# Mutating a minibinder against a staphylococcal Arm domain protein

The target is an Arm DNA-binding domain-containing protein from Staphylococcus, possibly just one domain of it.

Target sequence: MQLEKRGKKWRYRIFYIDDNGVRKSLSKSGFNTRAEAKRAAIEVENALNKGMQENKNYRLNEWLEYYLKTWRNDKLSESTIEIEKFSKMRVMKFYGNIPIKNITSSKHQEFINDLIEKKYSKSTIKKSHSFLKRALQRAVYDRLIYFNPCEGIELRHKDLSEPQKAQYLPKEQIKPFLEMVKKRDIH

Starting binder sequence: MTEEEDQKRKFKALEAFLEILEKFGKPMSKLLLADMKEFTRLFNNGTAEELEKHVKYAYRELEAQ

Modelled complex:
């Protein structure tokens, strides 16, 4: 999106490429603040994505598997590929297997906030965000969605303790899991 | 066990393994990388029991490192 001040008011302009490869634009003026113009533009972008035709409807698991296999597998180290597979698992755990056109900017902010609440490191949150952002950017290029809902998301990391080591939290989640596995006589 | 219960068990195993990854993944080791690959295989193609067993052994291996 593009946000411009026109006199004392704000305007948004949205650009997208339609099903025929034609560049289109939508605009609206008269907003009192930049923030109001931005929120209105985001609502239009999310609505455009939801209006995509059914024959172009990928579900999230299928799309992320395709993205990893087709666009990442040839250029990345083995460790980076595995890290991205776990980024996919974090994304799938939060969203489930929904249509990619139903992912909204507000829901993506909720995903980031969920990772922060769960005390993941700044680097892990950034990797998960960047993975989904890149995967959905490919969906924009392939004309499966008009806009990347991950654009313009705030990565606020102030509440994460990079100095707080993993041992501060690690056994509160692992230990209950291990006790449950032991009770099932798995071992 | 129902398919829904199997999936719930797998997602709990994922939560535990994601914490293992945070604890032992900086820097990435060859052992952790192997454990990540096996986790992925079992998550997709294994049973919840197999995956839980793997997470337990992976944690024990990495802790003893």
């Amino acid at each position: 999106m593009q946000l411009e001040k026109r006199g004392k008011k704000w305007r948004y302009r949205i650009f997208y490429i339609d099903d025929n490869g034609v560049r289109k634009s939508l605009s609206k003026s008269g907003f009192n603040t930049r923030a109001e113009a931005k929120r209105a533009a985001i609502e239009v972008e999310n609505a455009l994505n939801k209006g995509m035709q059914e024959n172009k409807n990928y579900r999230l698991n299928e799309w992320l598997e395709y993205y990893l296999k087709t666009w990442r597998n040839d250029k990345l180290s083995e460790s980076t590929i595995e890290i991205e597979k776990f980024s996919k698992m974090r994304v799938m755990k939060f969203y489930g297997n929904i249509p990619i056109k139903n992912i909204t900017s507000s829901k993506h902010q909720e995903f980031i906030n969920d990772l922060i609440e769960k005390k993941y490191s700044k680097s892990t949150i950034k990797k998960s965000h960047s993975f989904l952002k890149r995967a959905l950017q490919r969906a924009v290029y392939d004309r499966l969605i008009y806009f990347n809902p991950c654009e313009g998301i705030e990565l606020r990391h102030k509440d994460l303790s990079e100095p707080q080591k993993a041992q501060y939290l690690p056994k509160e989640q692992i230990k209950p899991f291990l006790e449950m596995v032991k009770k099932r006589d798995i071992h | 066990m129902t398919e829904e219960e199997d999936q719930k068990r797998k997602f709990k195993a994922l939560e535990a393994f994601l914490e293992i990854l945070e604890k032992f993944g900086k820097p990435m080791s060859k052992l952790l990388l192997a454990d990540m690959k096996e986790f992925t295989r079992l998550f997709n193609n294994g049973t919840a029991e197999e995956l839980e067993k793997h997470v337990k052994y992976a944690y024990r291996e990495l802790e003893a490192q």

All structures and effects described here are computed predictions, and no binding has been measured.

## Lysine 37 to histidine, lysine 53 to tryptophan

The starting binder is the first parent. Its Lys37, in helix 2, forms a salt bridge with target Glu78 and touches Glu82, while Lys53 in helix 3 has no steady partner. Predicted affinity falls sharply, and both mutations are dropped. The variant cannot be placed reliably, perhaps because histidine, shorter and mostly neutral, is a poor substitute for lysine beside acidic residues.

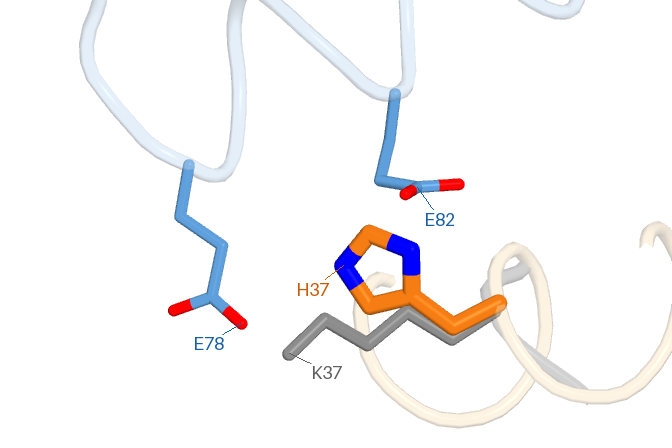
Lysine 37 to histidine is overlaid on the parent's pose, with the old side chain gray, the new orange, and target Glu78 and Glu82 blue. Dashes in these pictures mark polar contacts in a single prediction; the description keeps to bonds found in a majority of the models.

## Arginine 9 to lysine, phenylalanine 39 to isoleucine

Binder Arg9, in helix 1, lies against the like-charged target Arg184, and Phe39 in helix 2 meets target Phe86 and Met89. The pair is predicted to be very harmful, so the parent stays. No dependable binding mode emerges. Since lysine keeps the charge, the likelier cause is the loss of an aromatic ring from a hydrophobic patch.

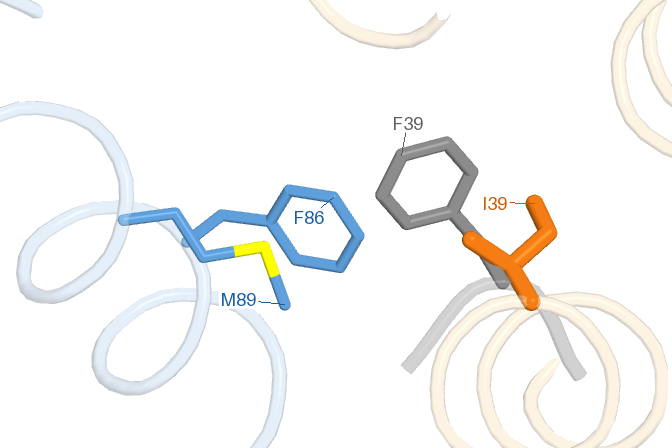
Phenylalanine 39 to isoleucine is overlaid on the parent's pose beside target Phe86 and Met89.

## Leucine 14 to glutamine, alanine 16 to tryptophan

In binder helix 1, Leu14 nestles among target Phe86, Met89 and Lys93, and Ala16 touches target Phe177. The modelled interface deteriorates severely, and neither mutation is kept. The binder's position becomes uncertain. Glutamine brings a polar amide into largely nonpolar surroundings, and tryptophan may not fit where a methyl group did.

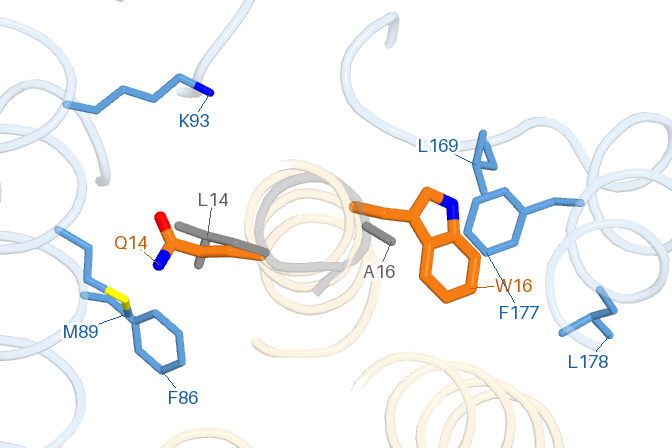
Leucine 14 to glutamine and alanine 16 to tryptophan appear with target Phe86, Met89, Lys93 and Phe177.

## Lysine 23 to glutamate, phenylalanine 39 to tryptophan

The binder's Lys23, in helix 1, rests on target Pro170, and its Phe39 on target Phe86 and Met89. A steep fall in predicted affinity leaves the parent in place. Without a trustworthy complex, the cause is open: the larger ring may crowd the patch, or the charge reversal may be unfavorable.

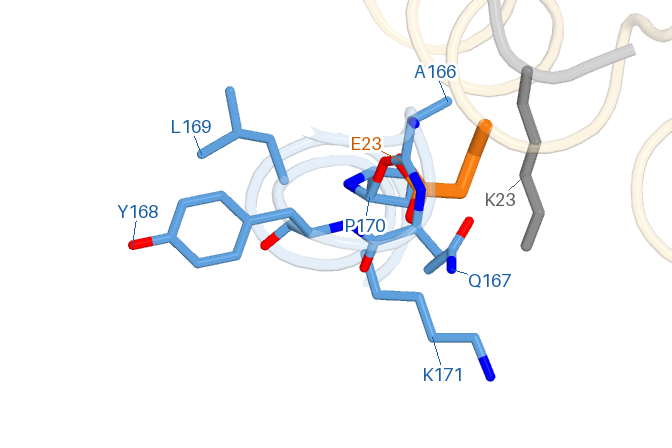
Lysine 23 to glutamate is overlaid on the parent's pose near target Pro170 and Lys171.

## Lysine 23 to methionine, methionine 36 to leucine

Binder Lys23 loses its charge beside target Pro170, and the second mutation replaces Met36, which reaches from helix 2 to target Glu82, Ile83 and Phe86. This combination is predicted to be highly damaging and is discarded. The variant finds no convincing position. Branched leucine may be unable to follow a surface that flexible methionine fits.

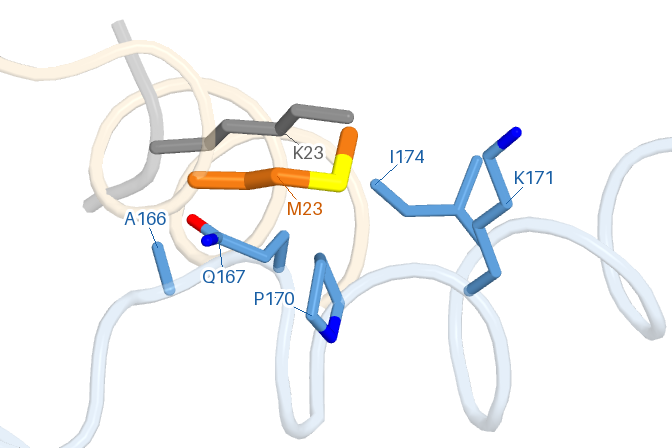
Lysine 23 to methionine is overlaid on the parent's pose near target Pro170 and Ile174.

## Methionine 36 to leucine, phenylalanine 39 to methionine

Binder Met36 and Phe39 lie a turn apart and together cover target Glu82, Ile83, Phe86 and Met89. Predicted affinity drops far below that of the parent, which is retained. The docking is unreliable even though both replacements are hydrophobic, suggesting that shape matters on this face of helix 2.

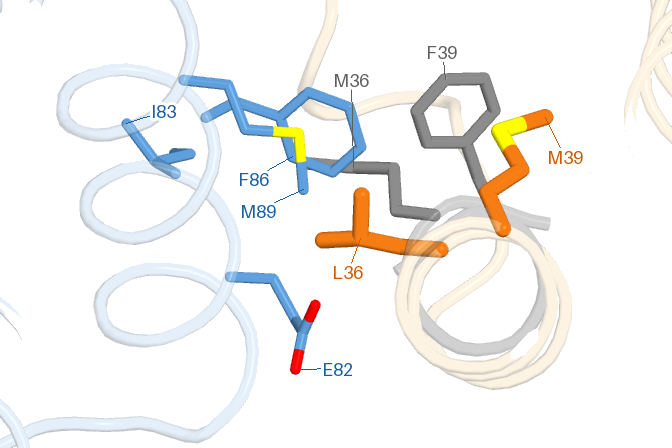
Methionine 36 to leucine and phenylalanine 39 to methionine are overlaid on the parent's pose by target Glu82, Ile83, Phe86 and Met89.

## Glutamate 19 to asparagine, valine 55 to leucine

Glu19 in binder helix 1 contacts target Gln173 and Ile174, and Val55 in helix 3 touches target Phe177. The modelled interface deteriorates, and the parent stands. Asn19 meets target Leu169 and Ile174, while Leu55 reaches Phe177 and Leu178. Binder Ala13 and Glu52 lose touch with target Phe177, so the larger leucine may disturb the fit around that ring.

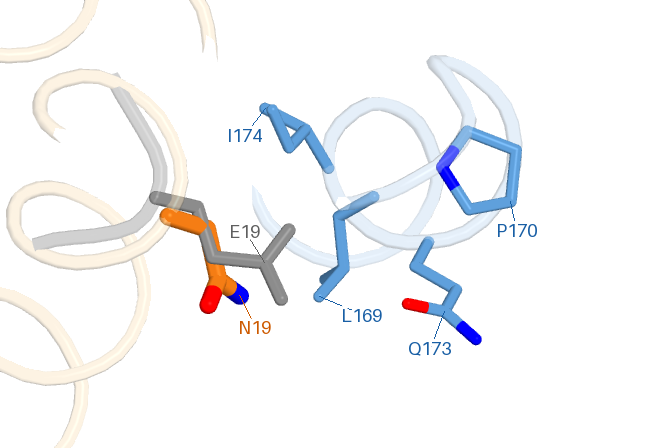
Glutamate 19 to asparagine is shown with target Leu169, Gln173 and Ile174.

## Phenylalanine 11 to tyrosine, tyrosine 57 to lysine

Phe11 in binder helix 1 leans on target Lys93, whereas Tyr57 in helix 3 makes no lasting target contact. Predicted affinity rises, and this variant becomes the parent. Tyr11 keeps the same partner, and Lys57 has none. Binder Arg9 loses its contact with target Arg184, possibly easing repulsion, and binder Ile20 leaves target Ile174. These contacts do not clearly explain the gain or assign it to either mutation.

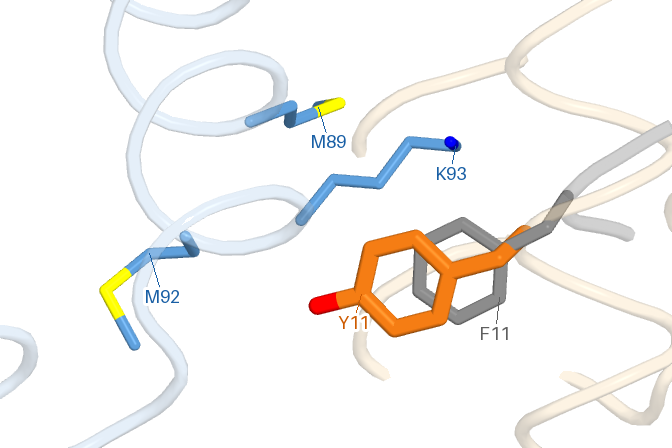
Phenylalanine 11 to tyrosine is shown with target Met89, Met92 and Lys93.

## Tyrosine 11 to glutamine, leucine 14 to aspartate

In the new parent, Tyr11 touches target Lys93 and Leu14 sits against target Phe86 and Met89. The mutations are predicted to be very harmful and are not carried forward. No reliable complex forms in the prediction. Burying aspartate's charge against nonpolar side chains is probably costly, and losing the ring at position 11 may add to that.

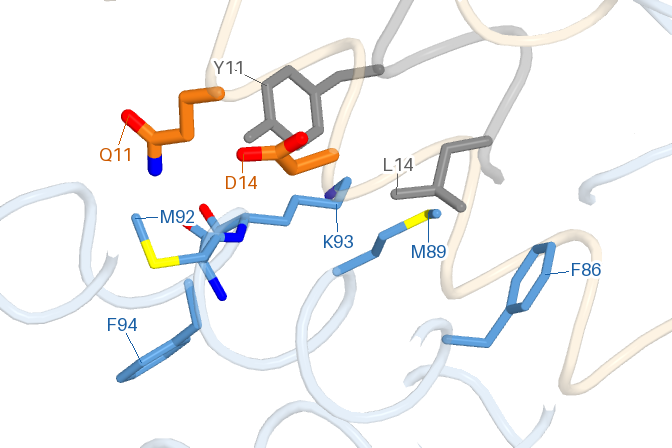
Tyrosine 11 to glutamine and leucine 14 to aspartate are overlaid on the parent's pose near target Phe86, Met89 and Lys93.

## Leucine 21 to phenylalanine, leucine 33 to tyrosine

Binder Leu21, in helix 1, touches target Phe86, and Leu33 in helix 2 lies along target Glu78, Ser79 and Glu82. With both made aromatic, the modelled interface deteriorates badly, so the leucines stay. The variant's placement is doubtful, and either rigid ring may need more room than its site offers.

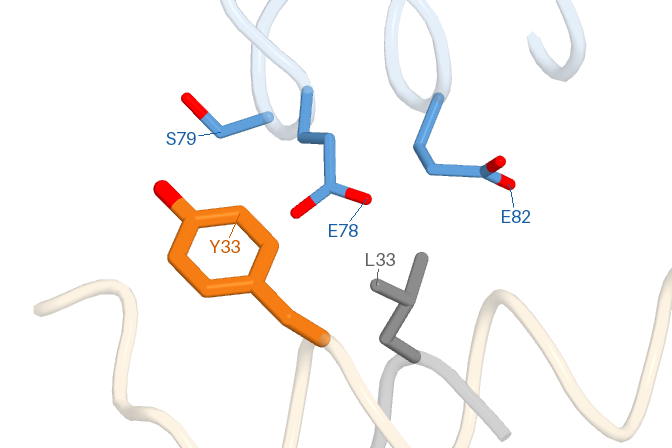
Leucine 33 to tyrosine appears with target Glu78, Ser79 and Glu82.

## Lysine 26 to tyrosine, glutamate 52 to phenylalanine

Lys26, in the binder's loop after helix 1, only grazes target Ser121 and Ser123, and Glu52 in helix 3 brushes target Phe177. Predicted affinity plunges, and the parent is unchanged. The binder has no well-defined position. Such light contacts do not explain the loss, though exchanging charged residues for exposed rings could unsettle the binder.

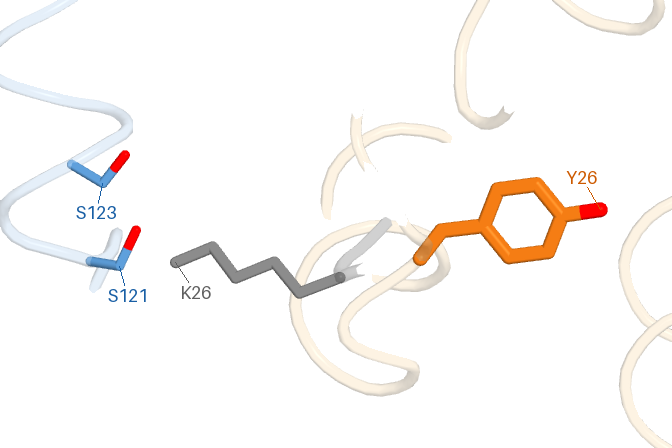
Lysine 26 to tyrosine is overlaid on the parent's pose beside target Ser121 and Ser123.

## Tyrosine 11 to glutamine, lysine 26 to histidine

This variant removes binder Tyr11's ring from target Lys93 and shortens the loop residue that skims target Ser121 and Ser123. It is predicted to be severely harmful and is set aside. New contacts cannot be read with confidence. Both variants carrying Gln11 fare badly, hinting that the ring matters, but neither isolates it.

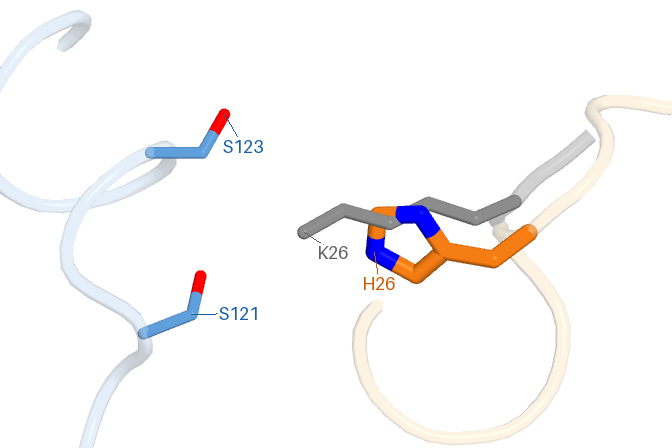
Lysine 26 to histidine is overlaid on the parent's pose beside target Ser121 and Ser123.

## Glutamate 22 to leucine, tyrosine 59 to phenylalanine

Glu22 in binder helix 1 lies against target Tyr120 and hydrogen-bonds to Ser121 and Thr124. Tyr59 in helix 3 touches target Leu178. The modelled interface deteriorates greatly, and both mutations are rejected. No clear binding mode remains, plausibly because leucine's side chain cannot accept the hydrogen bonds that the carboxylate did.

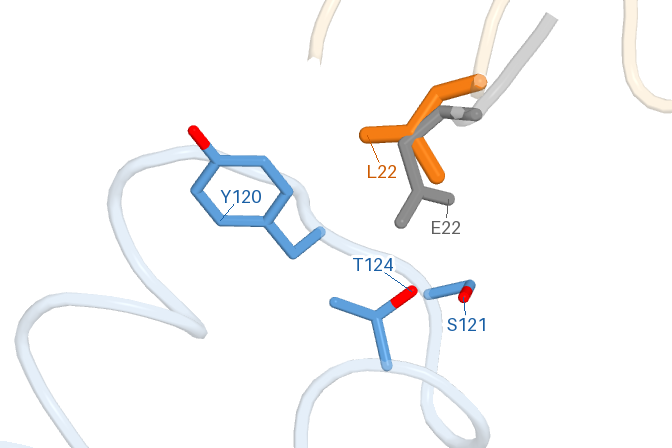
Glutamate 22 to leucine is overlaid on the parent's pose by target Tyr120, Ser121 and Thr124.

## Glutamate 19 to arginine, leucine 21 to methionine

The parent's Glu19 makes only glancing contact with target Gln173 and Ile174, while its Leu21 meets target Phe86. The modelled interface improves, and both mutations pass into the new parent. Arg19 hydrogen-bonds to the backbone of target Lys118 and lies against Lys118, Tyr120, Gln173 and Ile174. Met21 stays on Phe86. Binder Glu52 gains a salt bridge with target Arg184, although Arg9 again nears that like charge and Thr40 leaves target Met89. Arginine's reach across separate target segments is a plausible reason, but methionine may contribute too.

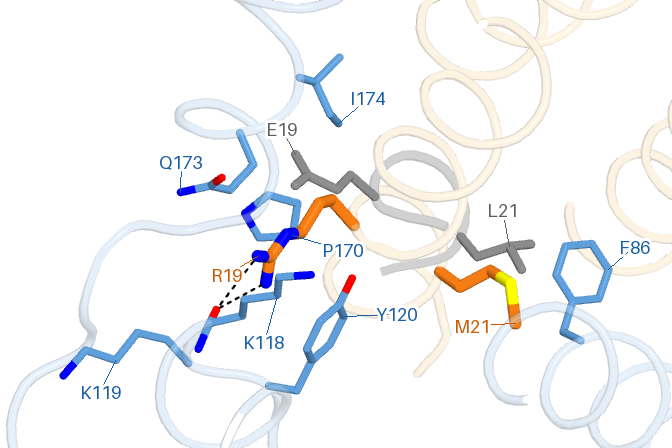
Glutamate 19 to arginine and leucine 21 to methionine appear with target Phe86, Lys118, Tyr120, Gln173 and Ile174.

## Glutamate 22 to tyrosine, methionine 28 to phenylalanine

Binder Glu22 now hydrogen-bonds to the backbone of target Ser121 as well as to the Ser121 and Thr124 side chains. Met28, in the binder's loop, touches target Ile83. Predicted affinity falls heavily, so the parent is kept. The variant cannot be docked with confidence. Tyrosine probably cannot reproduce glutamate's hydrogen bonds, and phenylalanine may fit the loop site poorly.

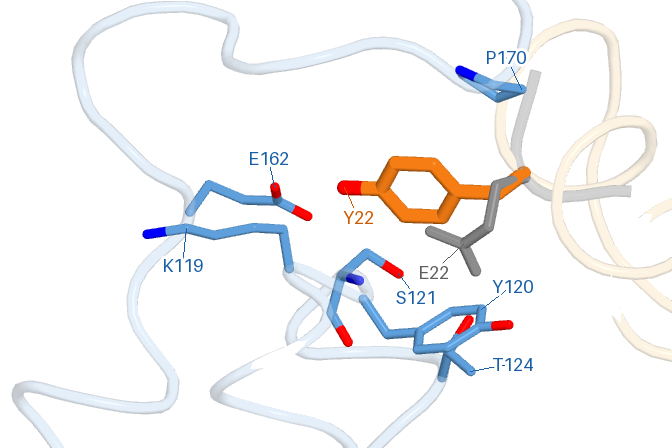
Glutamate 22 to tyrosine is overlaid on the parent's pose by target Tyr120, Ser121 and Thr124.

## Leucine 14 to valine, glutamate 52 to arginine

Binder Leu14 spans target Phe86, Met89 and Lys93, while Glu52 touches target Val181 and pairs with Arg184. The changes are predicted to be harmful and are not adopted. Val14 retains only Met89. Arg52 forms a salt bridge with target Asp185 but lies against the positive Arg184. Added contacts from binder Lys12, Arg19 and Thr40 apparently fail to offset valine's shorter reach, the like-charge pairing, or both.

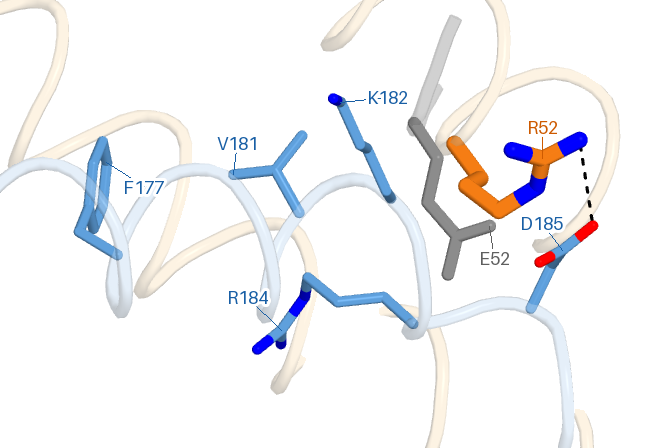
Glutamate 52 to arginine is shown with target Val181, Arg184 and Asp185.

## Tyrosine 11 to phenylalanine, arginine 19 to glutamate

Both mutations restore starting residues. Binder Tyr11 touches target Lys93, and Arg19 links target Lys118 and Tyr120 with Gln173 and Ile174. Predicted affinity falls, and the parent stays. Phe11 still meets Lys93, but Glu19 touches only Ile174 and lacks the backbone hydrogen bond. This supports a role for Arg19 without excluding one for the tyrosine hydroxyl.

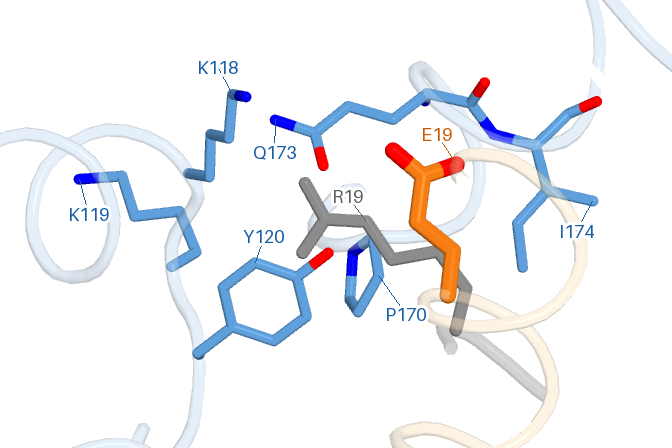
Arginine 19 to glutamate is shown with target Lys118, Tyr120, Gln173 and Ile174.

## Glutamate 15 to lysine, leucine 18 to tryptophan

In binder helix 1, Glu15 forms salt bridges with target Lys93 and Lys118 and a hydrogen bond with Tyr120. Leu18 rests against target Arg90 and Tyr120. The modelled interface deteriorates drastically, and the variant is dropped. Its position on the target is unresolved. Lysine probably turns attraction into repulsion, and tryptophan may overfill leucine's space.

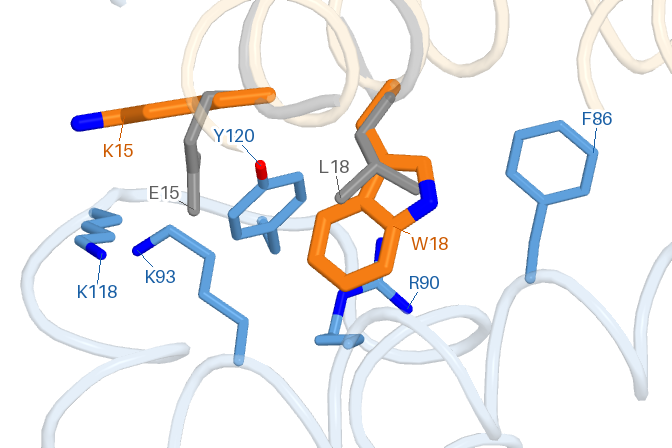
Glutamate 15 to lysine and leucine 18 to tryptophan are overlaid on the parent's pose near target Arg90, Lys93, Lys118 and Tyr120.

## The final design and what the predictions favor

The best design carries phenylalanine 11 to tyrosine, glutamate 19 to arginine, leucine 21 to methionine and tyrosine 57 to lysine. Its predicted affinity exceeds that of the start, and its interface is modelled with confidence.

Final binder sequence: MTEEEDQKRKYKALEAFLRIMEKFGKPMSKLLLADMKEFTRLFNNGTAEELEKHVKKAYRELEAQ

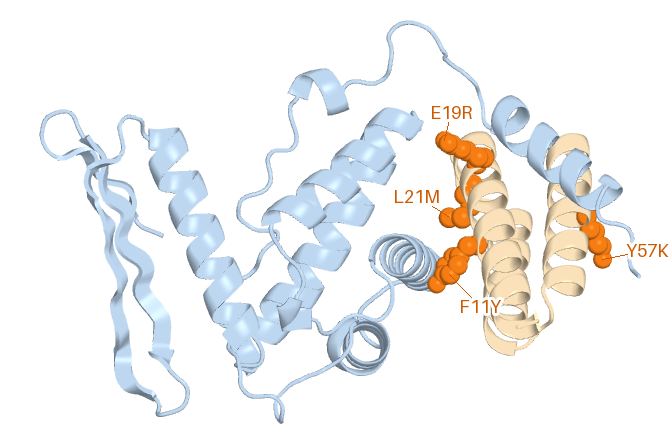
The final complex shows the target in pale blue, the binder in pale orange and the mutated side chains as orange spheres.

Because every variant changes two residues, preferences at single positions are inferences. The predictions favor a closely fitted hydrophobic surface around target Ile83, Phe86 and Met89, supplied by binder Leu14, Phe17, Met21, Met28, Met36 and Phe39, with an aromatic residue at position 11 beside target Lys93. Compact Ala16 and Val55 appear to suit target Phe177.

Among polar contacts, they favor binder Glu15 between target Lys93 and Lys118, Glu22 at target Ser121 and Thr124, and a long Arg19 reaching the backbone of target Lys118. Binder Lys37 and Glu52 complement the charges of target Glu78 and Arg184, respectively.

The predictions argue against polar or shorter side chains at position 14, reshaping positions 36 and 39, and removing or reversing the charges at 15, 22, 37 and 52. They also disfavor added rings: every variant that puts an aromatic side chain at a previously nonaromatic position has much lower predicted affinity.